Mutating a nanobody against a bacterial PadR-family regulator

Target, a PadR N-terminal domain-containing transcription regulator: MNIEDWKSQLKRGTLEFCILLLIQSEPSYGYGIISKLEQYPIVAAKENTIYPLLRRLLKEGYIDANWREGTEGLPPRKYYSLTEKGLEYISAMSKEWTNLVCSIEALKGGASWTKD

Starting nanobody: QVQLQESGGGLVQAGGSLRLSCAASGNTSSIIISGWYRQAPGKEREFVASIFSDGSTGYADSVKGRFTISRDNAKNTVYLQMNSLKPEDTAVYYCAVILSSDDSDDDGAYYWGQGTQVTVSS

This is the structural model for those sequences.
Amino acid sequence: MNIEDWKSQLKRGTLEFCILLLIQSEPSYGYGIISKLEQYPIVAAKENTIYPLLRRLLKEGYIDANWREGTEGLPPRKYYSLTEKGLEYISAMSKEWTNLVCSIEALKGGASWTKD
Amino acid sequence: QVQLQESGGGLVQAGGSLRLSCAASGNTSSIIISGWYRQAPGKEREFVASIFSDGSTGYADSVKGRFTISRDNAKNTVYLQMNSLKPEDTAVYYCAVILSSDDSDDDGAYYWGQGTQVTVSS
């Protein structure tokens, strides 16, 4: 049994949701997202994974990107924020996440039907 | 799909002035940010100045009050007026632009010019 393969599958299935949650909490730039995800090792990812996901989310209309002037002499950066479509998607994903967790907890608890 | 050509570099005495030009050709209507960066020998490339399509500007702290970025839309040209030059300003100066259709990362997949040398001597 290969737990590392399982963890990889979990990451692939959840990383998009995690990125959207970070952007929901505050407007974010790509390196900032990478840096924040390092706090959560199971979903941590590098530039070659994060930027293609950001491009897809942009193309599908879940997020917007706006260049902002840097503060205190810093260069411009591209910041991402949620669209209305993105907010609706997070709401739907959160609901389905809750359904998944509830189903798994029920299965882990198991019914005692073998008793009778 | 943008080509950039810098000009106006050269040798100048400390306290002097230079004006750099960056002429853009190709898909210039998509440019949303134009800017200048510089790289001195043995150092990382550093931000100098930027100008957005709406005319707003930004400057590195080391050049504020001495350098002015401006744009001539009719010529598709961005300028960097450099006054009160110091030996520390010696570097290769690069023009850079970001296009509205650019889907690259937040550090700017800038389209870059070839660079123009600025040397400030005492």
């Amino acid at each position: 049994m290969n737990i590392e393969d399982w963890k990889s599958q979990l990451k692939r299935g959840t990383l998009e949701f995690c990125i959207l949650l970070l952007i929901q909490s505050e407007p974010s730039y790509g390196y900032g997202i990478i840096s924040k995800l390092e706090q959560y090792p199971i979903v941590a990812a590098k530039e070659n994974t994060i930027y293609p996901l950001l491009r897809r989310l942009l193309k599908e209309g879940y997020i917007d990107a706006n260049w902002r002037e840097g503060t205190e002499g810093l260069p411009p950066r591209k910041y991402y924020s949620l669209t209305e479509k993105g907010l609706e998607y997070i709401s739907a994903m959160s609901k389905e996440w809750t359904n998944l967790v509830c189903s798994i907890e029920a299965l882990k608890g198991g019914a005692s039907w073998t008793k009778d | 799909q943008v080509q950039l050509q810098e000009s106006g570099g050269g040798l100048v005495q400390a306290g002097g002035s230079l004006r750099l030009s960056c002429a853009a050709s190709g898909n210039t209507s998509s440019i949303i940010i134009s800017g200048w960066y510089r790289q001195a020998p043995g150092k990382e490339r550093e931000f100098v100045a930027s100008i957005f399509s709406d005319g707003s500007t930004g400057y590195a702290d080391s050049v504020k009050g001495r350098f002015t970025i401006s744009r001539d839309n009719a010529k598709n040209t961005v300028y960097l007026q450099m006054n009160s030059l110091k030996p520390e300003d010696t570097a290769v100066y690069y023009c850079a632009v970001i296009l509205s259709s650019d889907d690259s990362d937040d550090d700017g997949a800038y389209y870059w010019g070839q660079g123009t040398q600025v040397t400030v001597s005492s």

The site on the target combines a helical face (Glu47, Tyr51, Arg55, Leu58, Lys59), strand residues (Trp67, Arg77, Lys78, Tyr80) and a loop running from Glu69 to Pro76. All structures and outcomes here are computed, not measured. Numbering is sequential along each chain, not by an antibody scheme. Mutated residues are always the binder's, and their contact partners are the target's. Each trial is compared with the baseline, the best design so far. The first baseline is the starting nanobody, which has no reliable modelled position on the target.

Trial 1 is Ser104→Tyr + Asp106→Leu, both in CDR3, with no dependable starting contacts. When the pair is introduced into the baseline, predicted binding is weakened. The variant has no trustworthy pose either, so contacts cannot explain the drop.

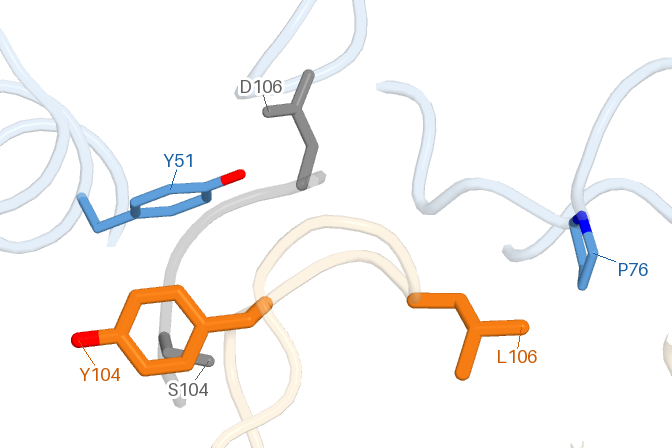
Asp106→Leu + Ser104→Tyr near target Tyr51 and Pro76, with the old binder laid onto the new pose; old side chains are gray, new ones orange and target residues blue. Each close-up shows one of several predicted models, with close polar atoms joined by dashes; the text follows the consensus of the predictions, so the two can differ.

Trial 2 is Asp103→Asn + Asp105→Glu, at two more CDR3 positions without known partners. The predicted result is a neutral change. Removing one charge and lengthening another acidic side chain leaves the placement uncertain, and the baseline stays.

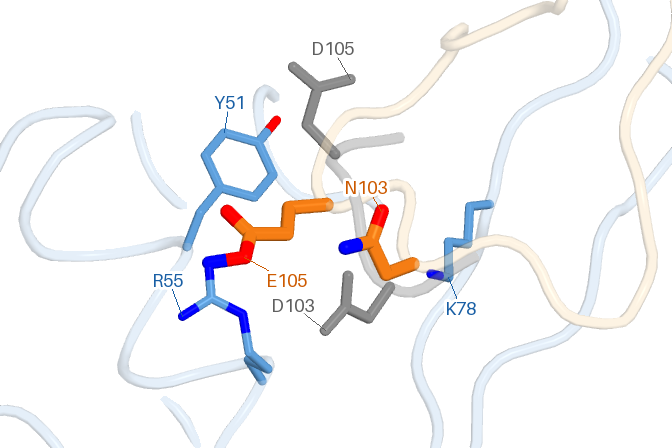
Asp105→Glu + Asp103→Asn, with target Tyr51, Arg55 and Lys78.

Trial 3 is Asp103→Glu + Asp106→Gln, again with no established contacts. As far as predicted binding goes, the pair is neutral. These mild polar swaps yield no settled pose and are not kept.

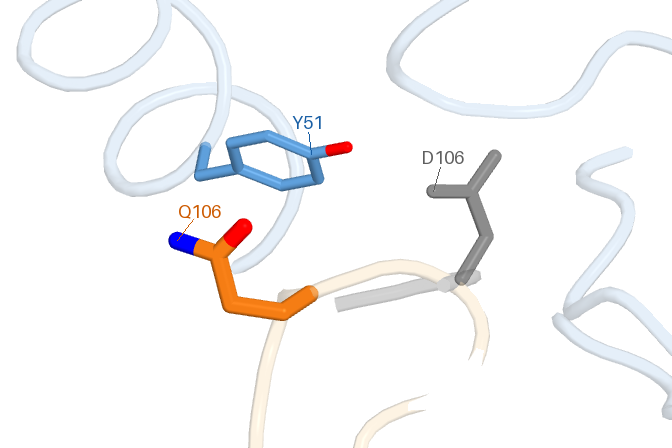
Asp106→Gln near target Tyr51, with the old binder laid onto the new pose.

Trial 4 is Ser50→Ile + Tyr110→Gly, in CDR2 and CDR3 respectively, neither with a known partner. What it produces is weaker predicted binding. The binder is still not reliably placed, so the cause is unclear.

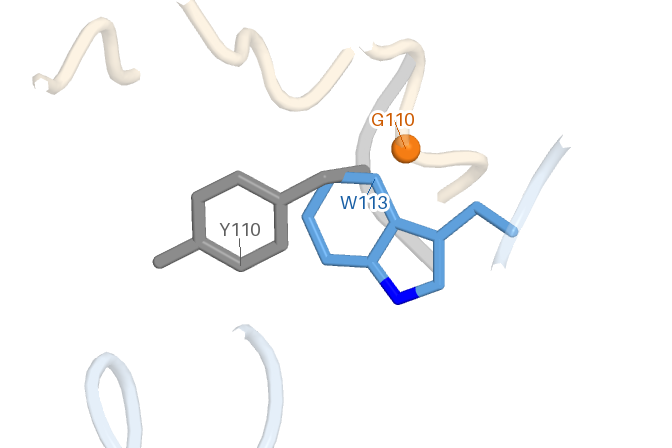
Tyr110→Gly near target Trp113, with the old binder laid onto the new pose.

Trial 5 is Ser56→Pro + Tyr110→Pro, also in CDR2 and CDR3 and also without known partners. In this variant, the predicted hold on the target is about the same. Pro56 rests against target Glu69 and Pro110 makes no consistent contact. The starting nanobody remains the baseline.

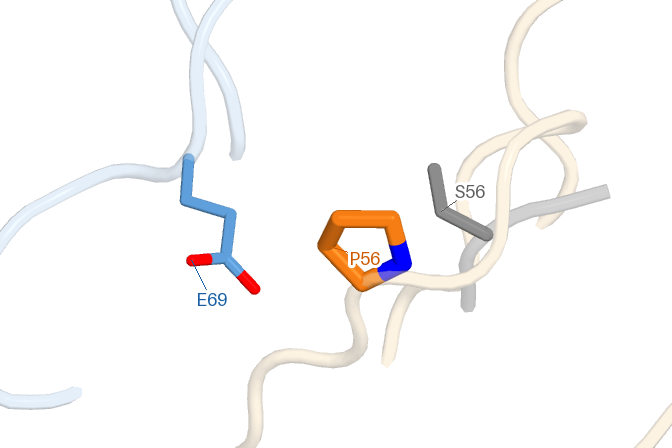
Ser56→Pro beside target Glu69.

Trial 6 is Ser50→Tyr + Asp105→Pro, where neither old residue has a defined contact. The pair makes predicted binding far stronger and becomes the baseline. Tyr50 lies against target Glu69, Pro75 and Pro76 and hydrogen-bonds to the Gly70 backbone, while Pro105 meets target Tyr51. Aromatic rings pair well with prolines, and tyrosine offers a hydroxyl that the earlier isoleucine lacks. Pro105 may also stiffen CDR3. Neither mutation is tested alone, so the credit is shared.

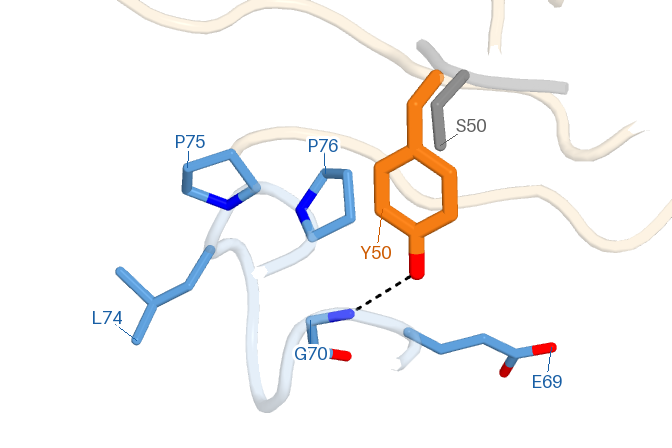
Ser50→Tyr with target Glu69, Gly70, Leu74, Pro75 and Pro76.

Trial 7 is Asp103→Leu + Gly108→Lys in CDR3. Asp103 only grazes target Arg55, Leu58 and Lys78, and Gly108 has no stable partner. When these go into the baseline, predicted binding improves, and both are kept. Leu103 sits against target Arg55, Leu58 and Lys59, and Lys108 against Tyr51. Leucine plausibly suits this patch because arginine and lysine have long nonpolar stems. The gain, which belongs to the pair, comes despite binder Asp107 now lying near the like-charged target Glu47.

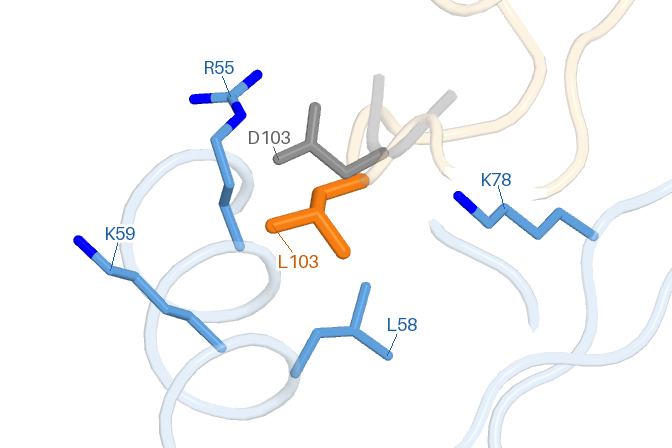
Asp103→Leu with target Arg55, Leu58, Lys59 and Lys78.

Trial 8 is Asp106→Glu + Ala109→Met in CDR3. Asp106 nestles against target Trp67, Arg77 and Lys78, forming a salt bridge with Arg77 and a hydrogen bond to the Lys78 backbone. Ala109 touches Trp67. In summary, the pair is a predicted setback. Glu106 contacts Tyr51 instead, and Met109 finds no lasting partner. Binder Pro105 and Asp107 gain contacts, but Leu103 leaves target Arg55 and Leu58, and binder Asp102 loses its backbone hydrogen bond to Lys78. The longer side chains seem to shift the whole loop.

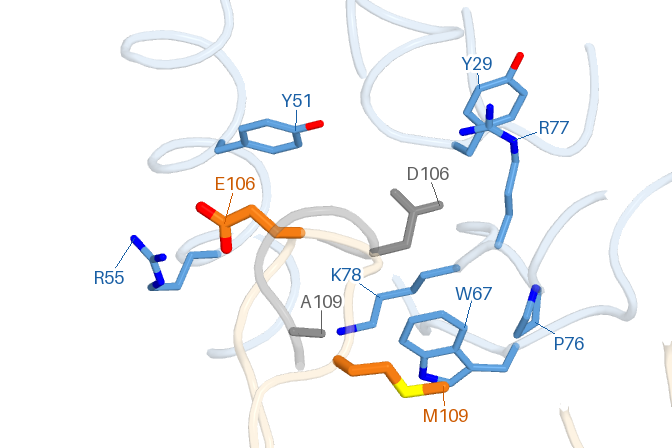
Asp106→Glu + Ala109→Met, with target residues including Tyr51, Trp67, Arg77 and Lys78.

Trial 9 is Ser56→Arg + Asp106→Lys. Ser56 touches and hydrogen-bonds to target Glu69, while Asp106 holds Trp67, Arg77 and Lys78. As far as predicted binding goes, the combination is detrimental. Arg56 still touches Glu69, but Lys106 turns to Tyr51, and binder Leu103 loses its helical patch. A positive charge is probably unwelcome beside target Arg77, and the new contacts of binder Pro105 and Asp107 apparently do not compensate.

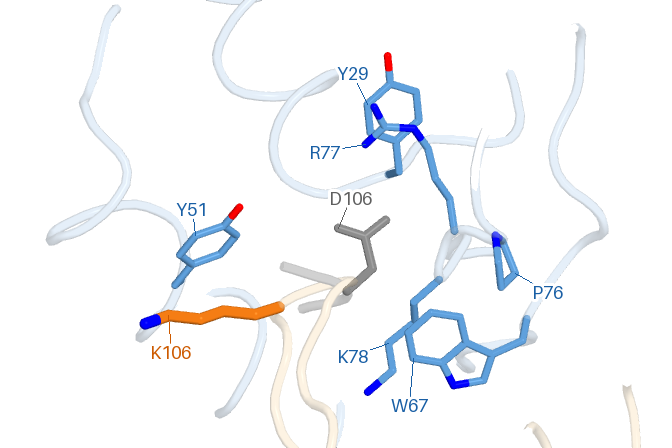
Asp106→Lys with target residues including Tyr51, Trp67, Arg77 and Lys78.

Trial 10 is Ser56→Arg alone, replacing the serine that hydrogen-bonds to target Glu69. What it produces is tighter predicted binding, so it joins the baseline. Arg56 lies against Glu69 without the hydrogen bond. Opposite charges may help, though no salt bridge appears and the contacts alone do not explain the gain. This result points to Lys106 as the problem in trial 9.

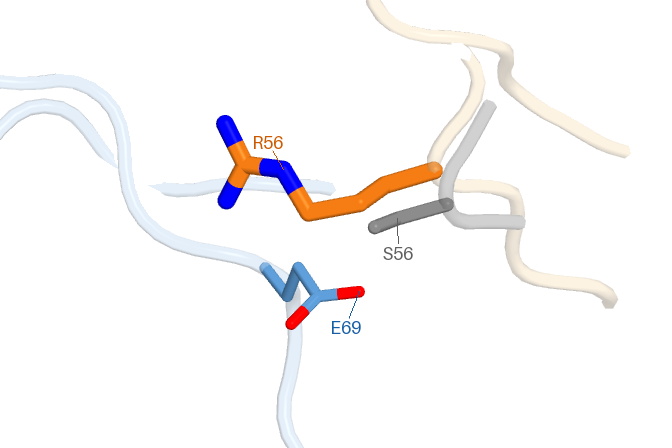
Ser56→Arg beside target Glu69.

Trial 11 is Ile33→Glu + Asp106→Trp. Ile33, in CDR1, rests on target Trp67 and Pro76, and Asp106 makes its salt bridge to Arg77. In this variant, the predicted hold is far weaker, and the binder can no longer be placed reliably. A charge on a nonpolar patch and a bulky ring in place of a small acid could each be responsible.

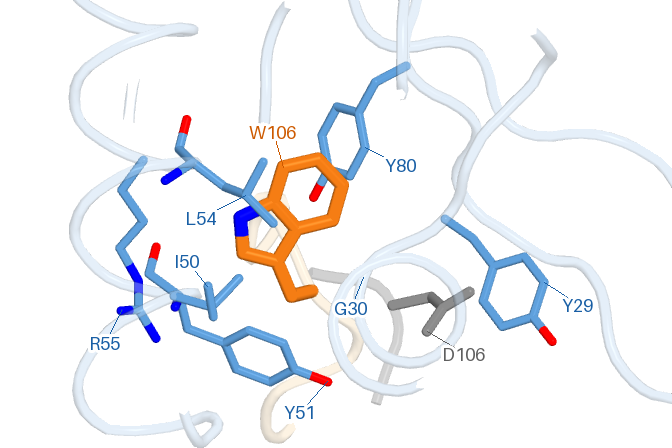
Asp106→Trp, with the variant laid onto the earlier pose near target residues including Tyr51, Leu54, Arg55 and Tyr80.

Trial 12 is Asp102→Ser + Ser104→Asp in CDR3. Both old residues hydrogen-bond through their backbones to target Lys78. The exchange makes predicted binding stronger and is carried forward. Both backbone bonds survive, and Asp104 adds a salt bridge to target Arg55. Net charge is unchanged, so the likely benefit is moving the acid to where it has a partner, although the mutations are not separated.

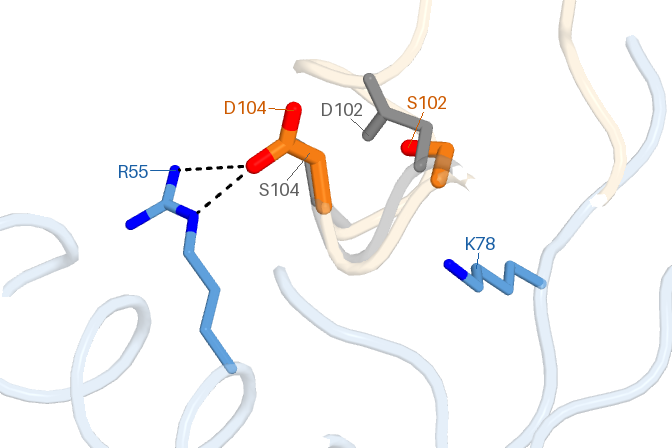
Ser104→Asp + Asp102→Ser, with target Arg55 and Lys78.

Trial 13 is Phe52→Tyr + Leu103→Lys. Phe52, in CDR2, contacts target Trp67, Glu69 and Pro76, while Leu103 now touches Leu58 and Lys59. When the pair enters the baseline, predicted binding is greatly weakened. Tyr52 loses Trp67, and Lys103 keeps only Leu58. The added hydroxyl may displace the ring, and the lysine may be repelled by target Arg55 and Lys59. Either could dominate.

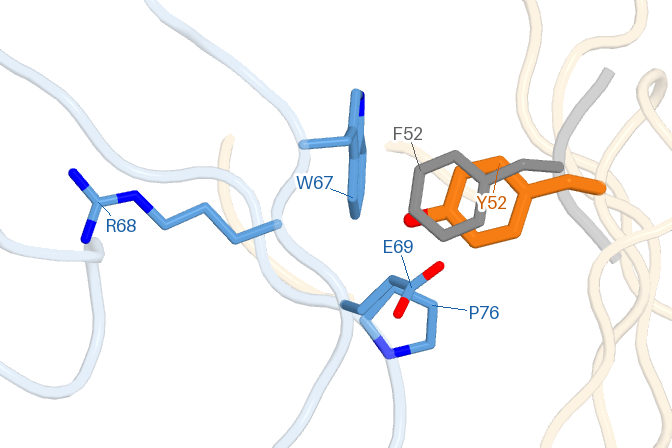
Phe52→Tyr with target Trp67, Arg68, Glu69 and Pro76.

Trial 14 is Ile33→Val + Pro105→Val. Ile33 contacts target Trp67 and Pro76, and Pro105 contacts Tyr51 and Arg55. The predicted result is a large setback. The shorter Val33 only brushes its partners, and Val105 keeps Tyr51 but trades Arg55 for Lys78. Binder Phe52 picks up target Arg68, yet Asp106 loses Trp67 and its Arg77 salt bridge. Reduced reach at 33 and lost rigidity at 105 are both plausible causes.

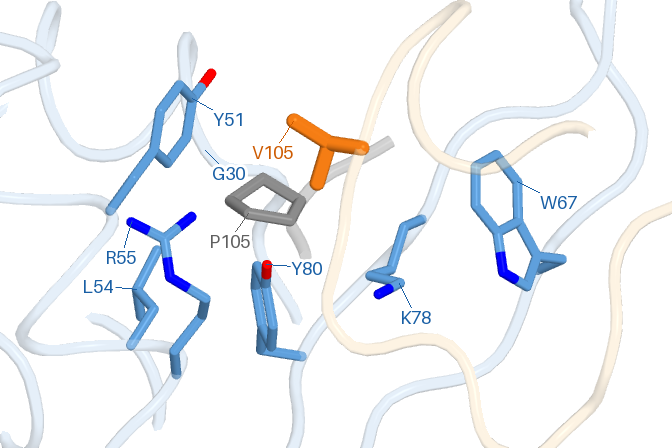
Pro105→Val with target residues including Tyr51, Arg55, Trp67 and Lys78.

Trial 15 is Thr57→Val + Ile98→Leu. Thr57, in CDR2, skims target Glu69, and Ile98, at the base of CDR3, touches Trp67. For predicted binding, the pair is highly detrimental. Val57 has no regular contact, while Leu98 keeps Trp67. Binder Asp106 packs less against target Arg77, and Asp107 moves away from Glu47 but loses a hydrogen bond to Tyr51. Different branching at 98 might reposition CDR3, but these modest changes do not fully explain so large a drop.

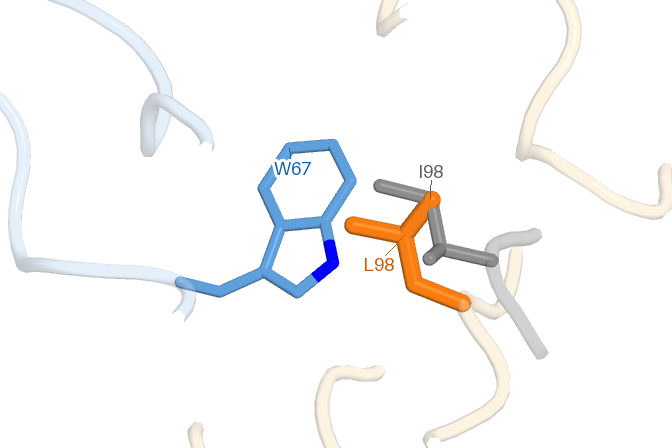
Ile98→Leu beside target Trp67.

Trial 16 is Asp104→Asn + Asp106→Glu, replacing the salt-bridge partners of target Arg55 and Arg77 respectively. What it produces is much weaker predicted binding. Uncharged Asn104 keeps only its backbone bond to Lys78, and Glu106 again moves to Tyr51. Binder Asp107 takes over the Arg77 bridge and Pro105 bonds to Tyr80, but Ser102 loses Lys78 and Leu103 loses Leu58. Together with trial 8, this suggests that length matters at 106 as well as charge.

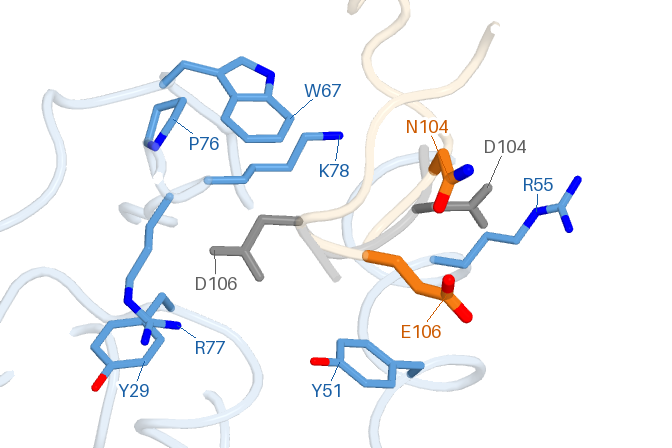
Asp106→Glu + Asp104→Asn, with target residues including Tyr51, Arg55, Trp67, Arg77 and Lys78.

Trial 17 is Ser102→His, at a residue whose backbone hydrogen-bonds to target Lys78. In this variant, the predicted hold is far weaker. His102 keeps that bond, while neighbouring binder Leu103 loses target Lys59. The ring may fit the loop less well than the smaller serine or aspartate, but the contacts explain little of the loss.

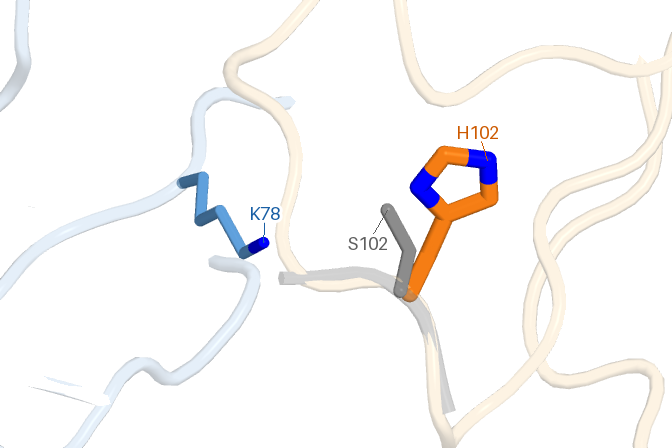
Ser102→His beside target Lys78.

The best design is the one from trial 12, carrying Ser50→Tyr + Ser56→Arg + Asp102→Ser + Asp103→Leu + Ser104→Asp + Asp105→Pro + Gly108→Lys. It has a confidently modelled interface and is predicted to bind far better than the start.

Its sequence: QVQLQESGGGLVQAGGSLRLSCAASGNTSSIIISGWYRQAPGKEREFVAYIFSDGRTGYADSVKGRFTISRDNAKNTVYLQMNSLKPEDTAVYYCAVILSSSLDPDDKAYYWGQGTQVTVSS

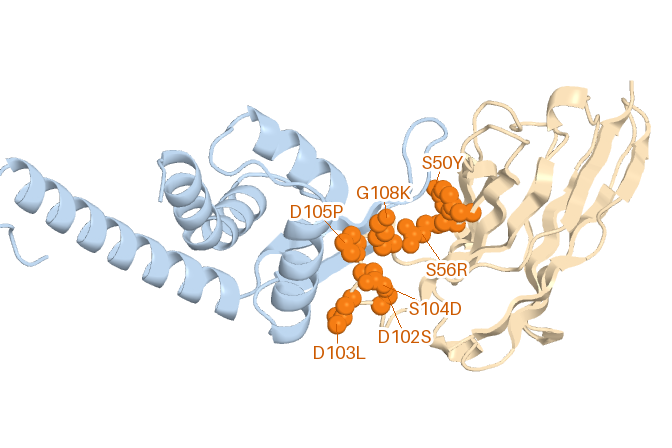
The final complex, with the target pale blue, the binder pale orange and side chains that differ from the start as orange spheres.

So what does this target want? The predictions favor nonpolar cover for its Trp67, supplied by binder Ile32, Ile33, Phe52, Ile98 and Ala109. Along its loop they favor aromatics: binder Tyr50 against Pro75 and Pro76, with a hydrogen bond to Gly70, and framework Phe47 against Gly73, Leu74 and Pro75. Arginine is preferred to serine at binder position 56, beside target Glu69.

In CDR3 they favor a small residue at 102, leucine at 103 for target Leu58 and Lys59, and proline at 105 for Tyr51 and Arg55. Charges should meet their opposites: binder Asp104 with target Arg55, Asp106 with Arg77, and Lys108 with Glu47. Hydrogen bonds to target Lys78 from binder positions 102, 104 and 106 help to seat the loop.

The predictions argue against lengthening or reversing the charge of Asp106, putting histidine at 102, adding positive charge at 103, and disturbing the residues around target Trp67, even conservatively. Most of these lessons come from paired mutations, so the evidence is most direct for Arg56 and against Lys106 and His102.